# Binding along the strands of an acyl-CoA thioesterase

The surface this binder covered was built largely from β-strands, whose exposed backbone offered hydrogen bonds to a partner strand. Hydrophobic side chains lay among them, with a short helix and several loops around the margins. The target was an acyl-CoA thioesterase from the Terrabacteria group, and the binder was an 81-residue miniprotein. All structures and outcomes here came from prediction, and none was measured.

Target sequence: MAEPARFYHTLRVRYSEIDGQGIVFNSHYMTYCDVAITEYFRNLGILVVGDDAFEFALVRATLEFKRPARLDELLDVHVAVPRLGNKSFTARFEIYPHEDKRPGSPYLEAEIIYVSYCVEEGRAIPVPDRVRERIERYERTGI

Starting binder: GLYLEVKQYEKGGKNYVSLRIRVDEPGTTVKIEAKSSNFSFYKKVVFEKDDDNDYEIFDIVLEMPASSTITFEILDDDFDD

Computed backbone of the complex, before any changes:
């Protein structure tokens, strides 16, 4: 069993309500992954919004549900980027309760394939060298 | 673009997953597959723009046993490695 990725972001499962239907959702998994990958890149000095942002788009997501998270719980969303292609990169997410991990399995595992993308030209482009180098260094060394 | 949310909730002692897919680029095809040992679900959704809309939302609710997977894939042949 592999150890969780070193990078993680902690967030709280927030109370949410769907108007008119009364449904209360325990968790918003794609939102949690989106927040976590943003913080992963911020930790590497890579902005994902703004004029010089690294632009990428989702092309595949696989979510594996292990057990439900609960309302008002703190979660650790672990992120790694185990694979870089020419135009693509794969992020792996594991979501754990924010607690001692002695008896725990993750709530969710996700693998998302993103493609480096030029919005202006509407097409996939190679991952920029600066982005590739920073990801590779971080995954190798933690810095 | 493609906006995707996967929400989980419990009702009546059972687990459910609510999928919301919002597509605002005409011609986009999304494949959704959910499965477990006893269960499979498959659907393709396509946004076809007409004069009165700039996007379409697809909502799908599934009862999901433990250890289920859901895969979303844009059917796009333009990216390669």
């Amino acid at each position: 069993m592999a150890e969780p990725a070193r990078f993680y972001h902690t967030l709280r499962v927030r109370y949410s309500e769907i108007d008119g239907q009364g449904i209360v959702f325990n968790s918003h998994y794609m939102t949690y992954c989106d927040v976590a990958i943003t913080e992963y890149f911020r930790n590497l000095g890579i902005l994902v919004v703004g004029d010089d942002a690294f632009e990428f788009a989702l092309v595949r997501a696989t979510l594996e549900f292990k057990r439900p998270a609960r309302l008002d719980e703190l979660l650790d969303v672990h992120v790694a980027v185990p694979r870089l292609g020419n135009k693509s990169f794969t992020a792996r997410f594991e979501i754990y309760p924010h607690e001692d991990k002695r008896p725990g399995s993750p709530y969710l595992e996700a693998e998302i394939i993103y493609v480096s993308y030029c919005v202006e030209e509407g097409r996939a482009i190679p991952v920029p060298d600066r982005v590739r180098e920073r990801i590779e260094r971080y995954e190798r060394t933690g810095i | 673009g493609l906006y995707l949310e996967v929400k989980q909730y419990e009702k009546g002692g059972k687990n459910y997953v609510s999928l919301r897919i919002r597509v605002d680029e005409p011609g986009t095809t999304v494949k959704i597959e959910a499965k477990s040992s006893n269960f499979s679900f498959y659907k393709k959704v396509v946004f076809e723009k007409d004069d009165d809309n700039d996007y379409e939302i697809f909502d799908i609710v599934l009862e999901m046993p433990a250890s289920s997977t859901i895969t979303f894939e844009i059917l796009d042949d333009d990216f390669d490695d």

In the starting model, the binder's first strand ran along target residues 25 to 30, its sixth strand paired with target residues 59 to 65, and its tail reached the target loop around N86. A script chose the mutations, and each mutant was built on the best design so far and compared with it.

## The first and sixth strands

The first mutant combined E5R, K7Y and E10R, and it was inferior by the score. Binder E5 had touched target H28 and hydrogen-bonded to T31 and the M30 backbone, whereas arginine found no lasting partner. Tyrosine at binder position 7 kept the lysine's contact with target H28 but lost F25, and position 10 stayed peripheral. Binder Q8 also lost its backbone bond to target N26. The first strand seemed to have loosened, though no single mutation could be blamed.

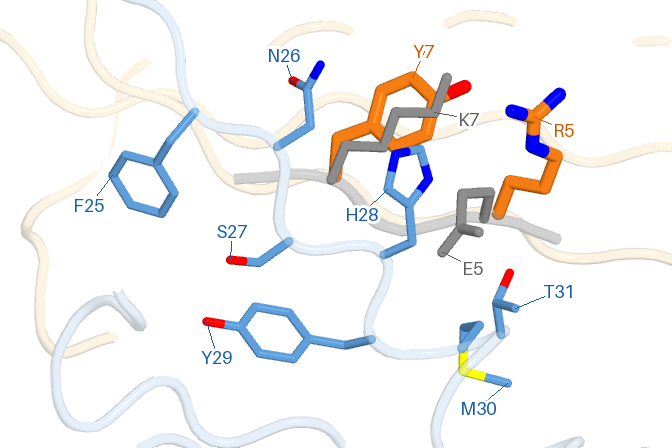
K7Y and E5R near target F25, H28, M30 and T31, with old side chains in gray, new ones in orange and target residues in blue. These views use one predicted model apiece and draw its polar contacts as dashes; the text follows the consensus of the predictions, so the two can differ.

T69N, on the sixth strand, was predicted to be damaging. Both threonine and asparagine rested against target E64, so the local contacts did not explain the result. Farther away, binder E5 lost its hold on target H28, M30 and T31. Threonine's branched side chain favors β-strands, and asparagine may have supported this one less well.

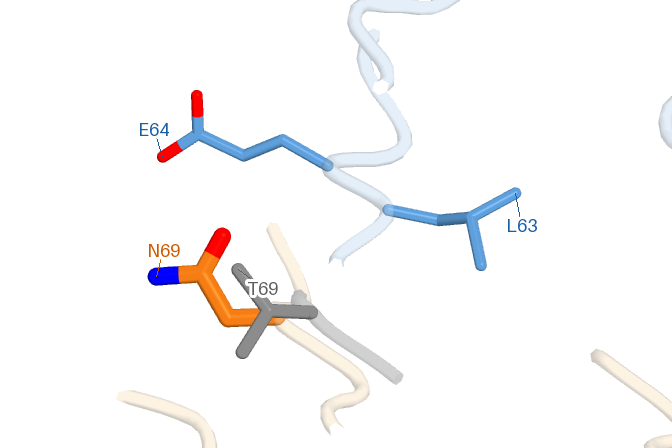
T69N beside target L63 and E64.

With F72Q, the design became far inferior by the score. Binder F72 had made a backbone hydrogen bond with target A61, and the mutant could not be placed reliably on the target. Glutamine has the same backbone groups, so the loss of the hydrophobic ring probably mattered, whether to the interface or to the binder's own fold.

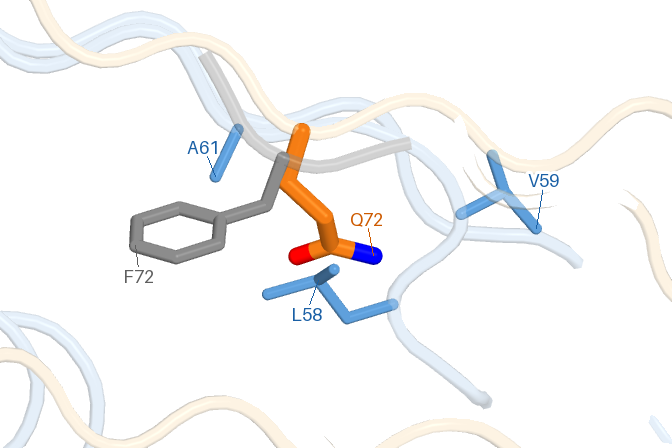
F72Q with target L58, V59 and A61.

Together, V6Y, K7R and E73D were predicted to be severely damaging. Binder V6 had paired with the backbone of target Y29 and nestled among M30, L63 and F65. Binder K7 had lain against target F25 and H28, and binder E73 had formed a salt bridge with target R60. No trustworthy complex emerged, and this mutant alone could not separate added bulk on the first strand from a shorter acid on the sixth.

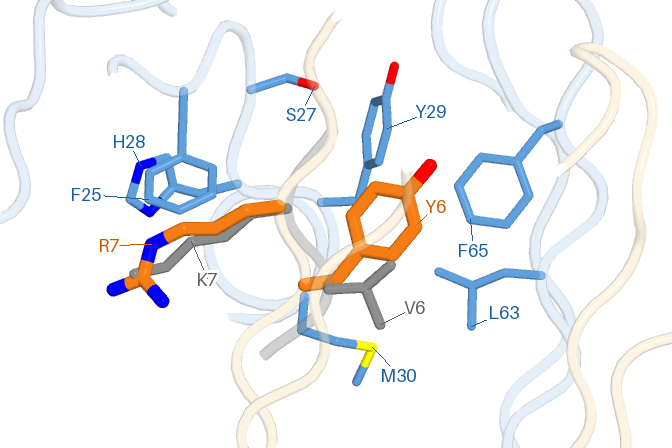
V6Y and K7R laid onto the earlier design's pose, near target F25, H28, Y29, M30, L63 and F65.

## Around target F65

The combination of M64E, I70G and D81L proved far inferior by the score. Binder M64 and I70 had both leaned on target F65, with I70 also bonding to the L63 backbone, while binder D81 had hydrogen-bonded to target residues 86 to 88. The mutations stripped hydrophobic cover from one site and a polar side chain from another. Any of them could have contributed to the loss of a well-defined binding position.

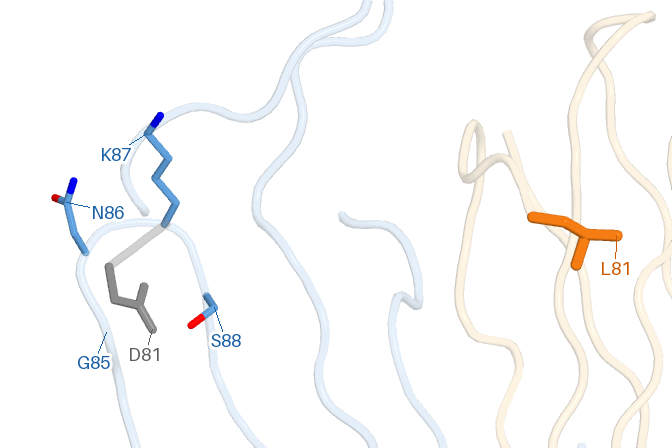
D81L laid onto the earlier design's pose, beside target G85, N86, K87 and S88.

Next came L2M, N15E and I70L, which together were predicted to be advantageous. Binder L2 and N15 had only grazed target L58 and P68, respectively, and methionine and glutamate now made fuller contact with those residues. Leucine at binder position 70 preserved both the backbone bond to target L63 and the contact with F65. The longer side chains may have extended the interface at its margins, but the credit could not be divided. All three mutations were carried forward.

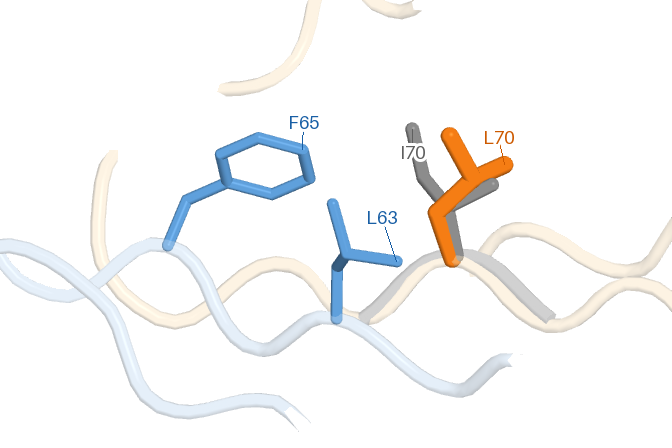
I70L next to target L63 and F65.

## Along the first strand

V6Y on its own was far inferior by the score. The valine's backbone bond to target Y29 and its seat among M30, L63 and F65 gave way to an uncertain placement of the whole binder. Tyrosine was probably too large for that space. This mutation would have been enough to account for the earlier result with K7R and E73D, leaving their effects unknown.

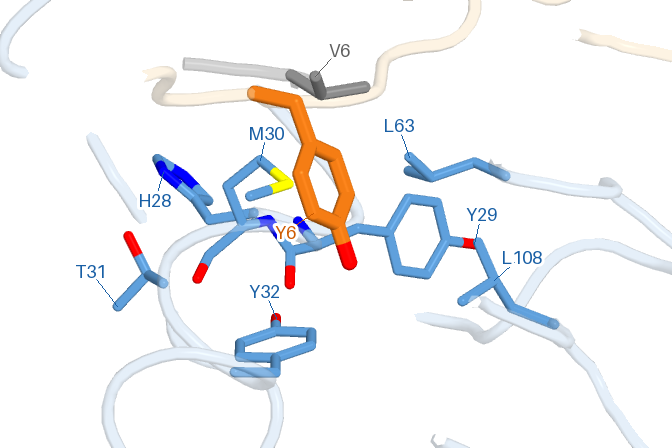
V6Y laid onto the earlier design's pose, among target residues including Y29, M30 and L63.

Another aromatic substitution, E10F, was predicted to be strongly damaging. The glutamate had only brushed target N26 and P68, while phenylalanine settled against F25 and P68. However, binder Y9 lost target I23 and F25, and binder Q8 lost its backbone bond to target N26. The new ring apparently made its contacts at its neighbors' expense.

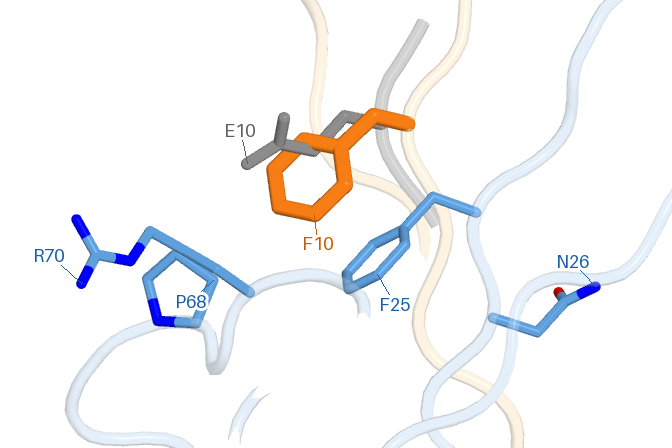
E10F with target F25, N26, P68 and R70.

## The sixth strand and the tail

A mutant carrying E73T, D78E and F79Q was inferior by the score. Threonine could not maintain binder E73's salt bridge to target R60. Binder F79 had covered target V59, V115 and Y117, but glutamine made no consistent contact, and position 78 lost its faint touch on target R123 and A124. Binder D81 also gave up its bonds to target K87 and S88. A new salt bridge from binder E15 to target R70 evidently did not compensate.

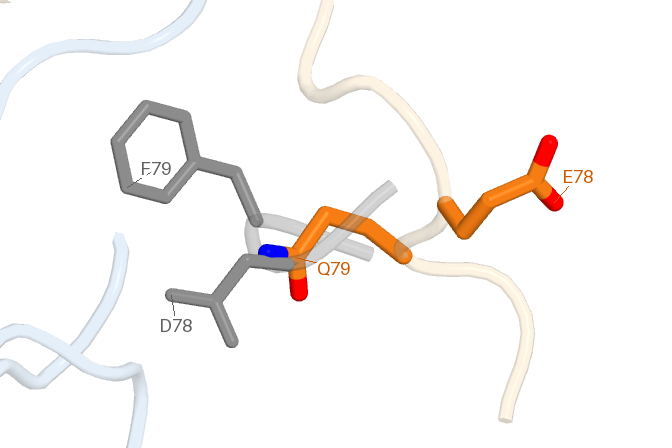
F79Q and D78E, with the old binder laid onto the new pose and no target residue close enough to be drawn.

At the binder's very end, D81T was predicted to be damaging. Aspartate had touched target G85 and hydrogen-bonded to the backbone of N86, K87 and S88, as well as the S88 side chain. Threonine merely rested against target V115. A carboxylate is well suited to accepting bonds from a loop's backbone NH groups, which likely explained why a neutral hydroxyl was a poor substitute.

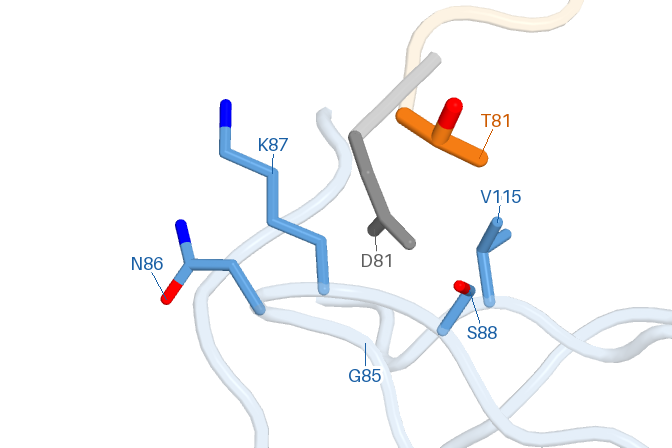
D81T near target G85, N86, K87, S88 and V115.

Combining L4I, T71W and F72S gave a design far inferior by the score. Binder L4 had contacted target M30, binder T71 had hydrogen-bonded to target T62, and binder F72 had both paired with and lain against target A61. The mutant had no dependable docking position. Losing the ring at position 72 was a plausible cause, given F72Q, although the other mutations may have contributed.

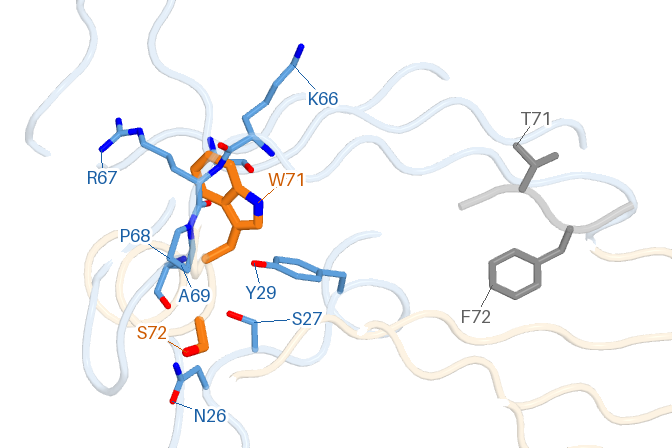
T71W and F72S laid onto the earlier design's pose, with target residues including N26, Y29, K66 and P68.

F79Y, in the tail, was superior by the score. Like phenylalanine, tyrosine covered target V59 and V115, but it traded Y117 for S88 and I113. Elsewhere, binder M2 gained a backbone bond with target L58 and binder E15 a salt bridge with target R70, while binder D81 lost its bond to target K87. The ring seemed to suit this hydrophobic patch with a polar rim, though the new hydroxyl had no identified hydrogen bond. The mutation joined the best design so far.

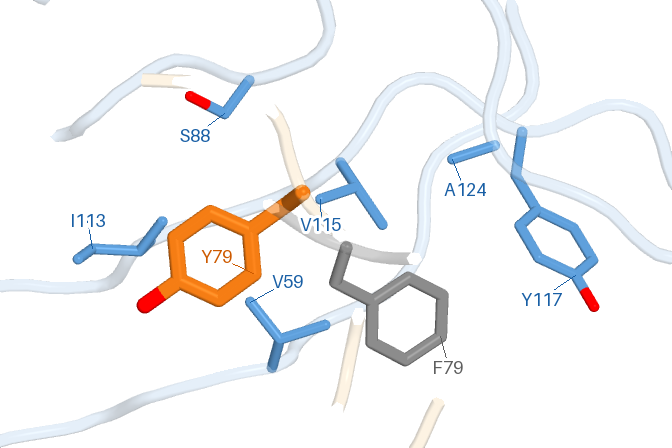
F79Y among target V59, S88, I113, V115 and Y117.

## Across both strands

K7E, Q8A and D81N were, as a group, predicted to be highly damaging. Binder K7 had lain against target F25 and H28. Binder Q8 had paired with the backbone of target N26 and S27 and hydrogen-bonded to Y29, and binder D81 had held target N86 and S88. The mutations reversed one charge, removed an amide and neutralized the tail's last side chain. With no credible complex to inspect, their shares of the harm remained unclear.

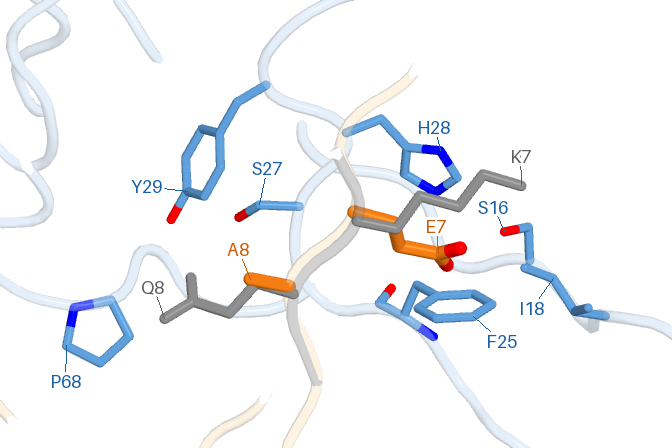
Q8A and K7E laid onto the earlier design's pose, near target F25, S27, H28, Y29 and P68.

The single mutation F72E came out far inferior by the score. Where phenylalanine had paired with the backbone of target A61, glutamate left the binder without a convincing placement. Alongside the glutamine and serine mutants, this suggested that the position needed a hydrophobic side chain, although no other hydrophobic residue was tried.

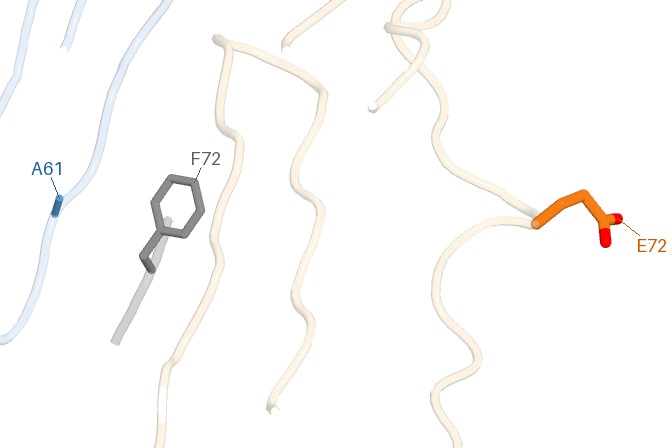
F72E laid onto the earlier design's pose, beside target A61.

For L4F, E25I and L70D together, the predicted damage was severe. Binder L4 had contacted target M30 and L58, binder E25 had skimmed target Y117 and G122, and binder L70 had paired with target L63 and touched F65. The mutant's position was unresolved. Placing a charge against target F65 was a likely problem, but crowding at binder position 4 was also possible.

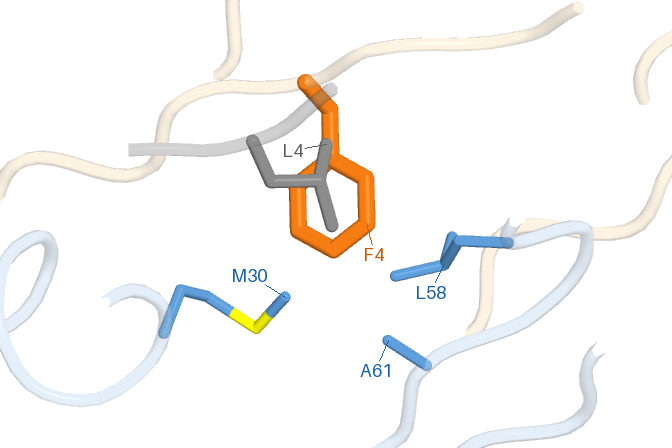
L4F with target M30, L58 and A61.

Y9R, on the first strand, was inferior by the score. Arginine kept the tyrosine's contacts with target I23 and F25 and added V24, while binder D81 regained its bond to target K87. The contacts therefore offered no clear explanation. A flexible, charged side chain may simply have suited this nonpolar patch less well than a ring.

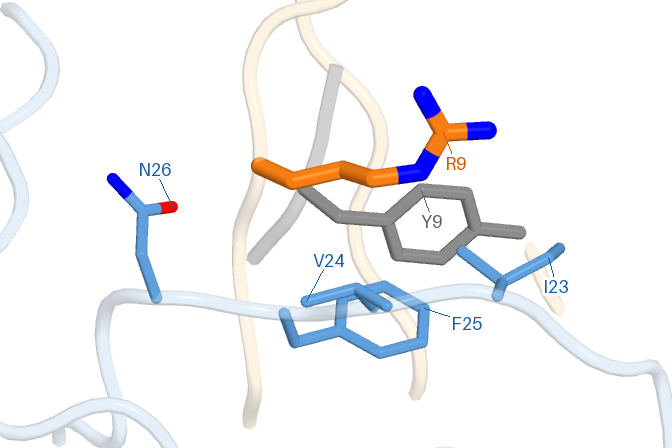
Y9R beside target I23, V24, F25 and N26.

## What this surface wanted

The best design overall carried L2M, N15E, I70L and F79Y. It was far superior to the start by the score, and its interface was predicted with confidence.

Final binder: GMYLEVKQYEKGGKEYVSLRIRVDEPGTTVKIEAKSSNFSFYKKVVFEKDDDNDYEIFDIVLEMPASSTLTFEILDDDYDD

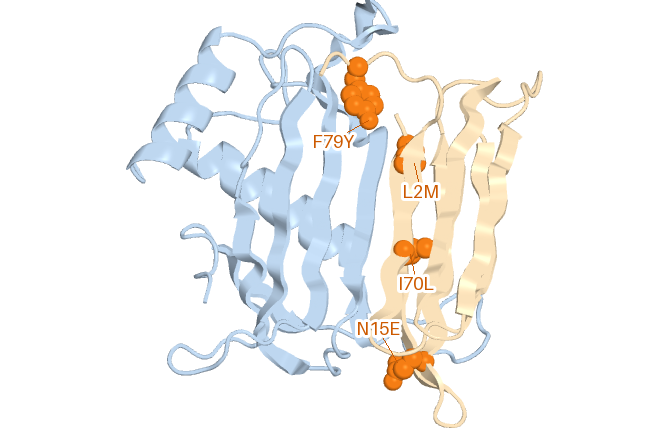
The whole final complex, with the target in pale blue, the binder in pale orange and side chains that differ from the start as orange spheres.

The predictions favored backbone pairing on both sides of a hydrophobic center. Binder positions 6 and 8 paired with target Y29, N26 and S27, while binder positions 67, 68, 70, 72 and 74 ran along target residues 59 to 65. The preferred binder side chains were a compact valine at 6, an aliphatic residue at 70 against target F65, phenylalanine at 72 and threonine at 69.

Toward the margins, the models favored tyrosine at binder position 9 over target I23 and F25, tyrosine at 79 over target V59 and V115, and aspartate at 81 for the target's N86 loop. Binder M2 against target L58, and the salt bridges from binder E15 and E73 to target R70 and R60, were also present, though never tested singly. The predictions argued against bulky rings at binder positions 6 and 10, polar residues at 72, and new contacts that came at the cost of strand pairing.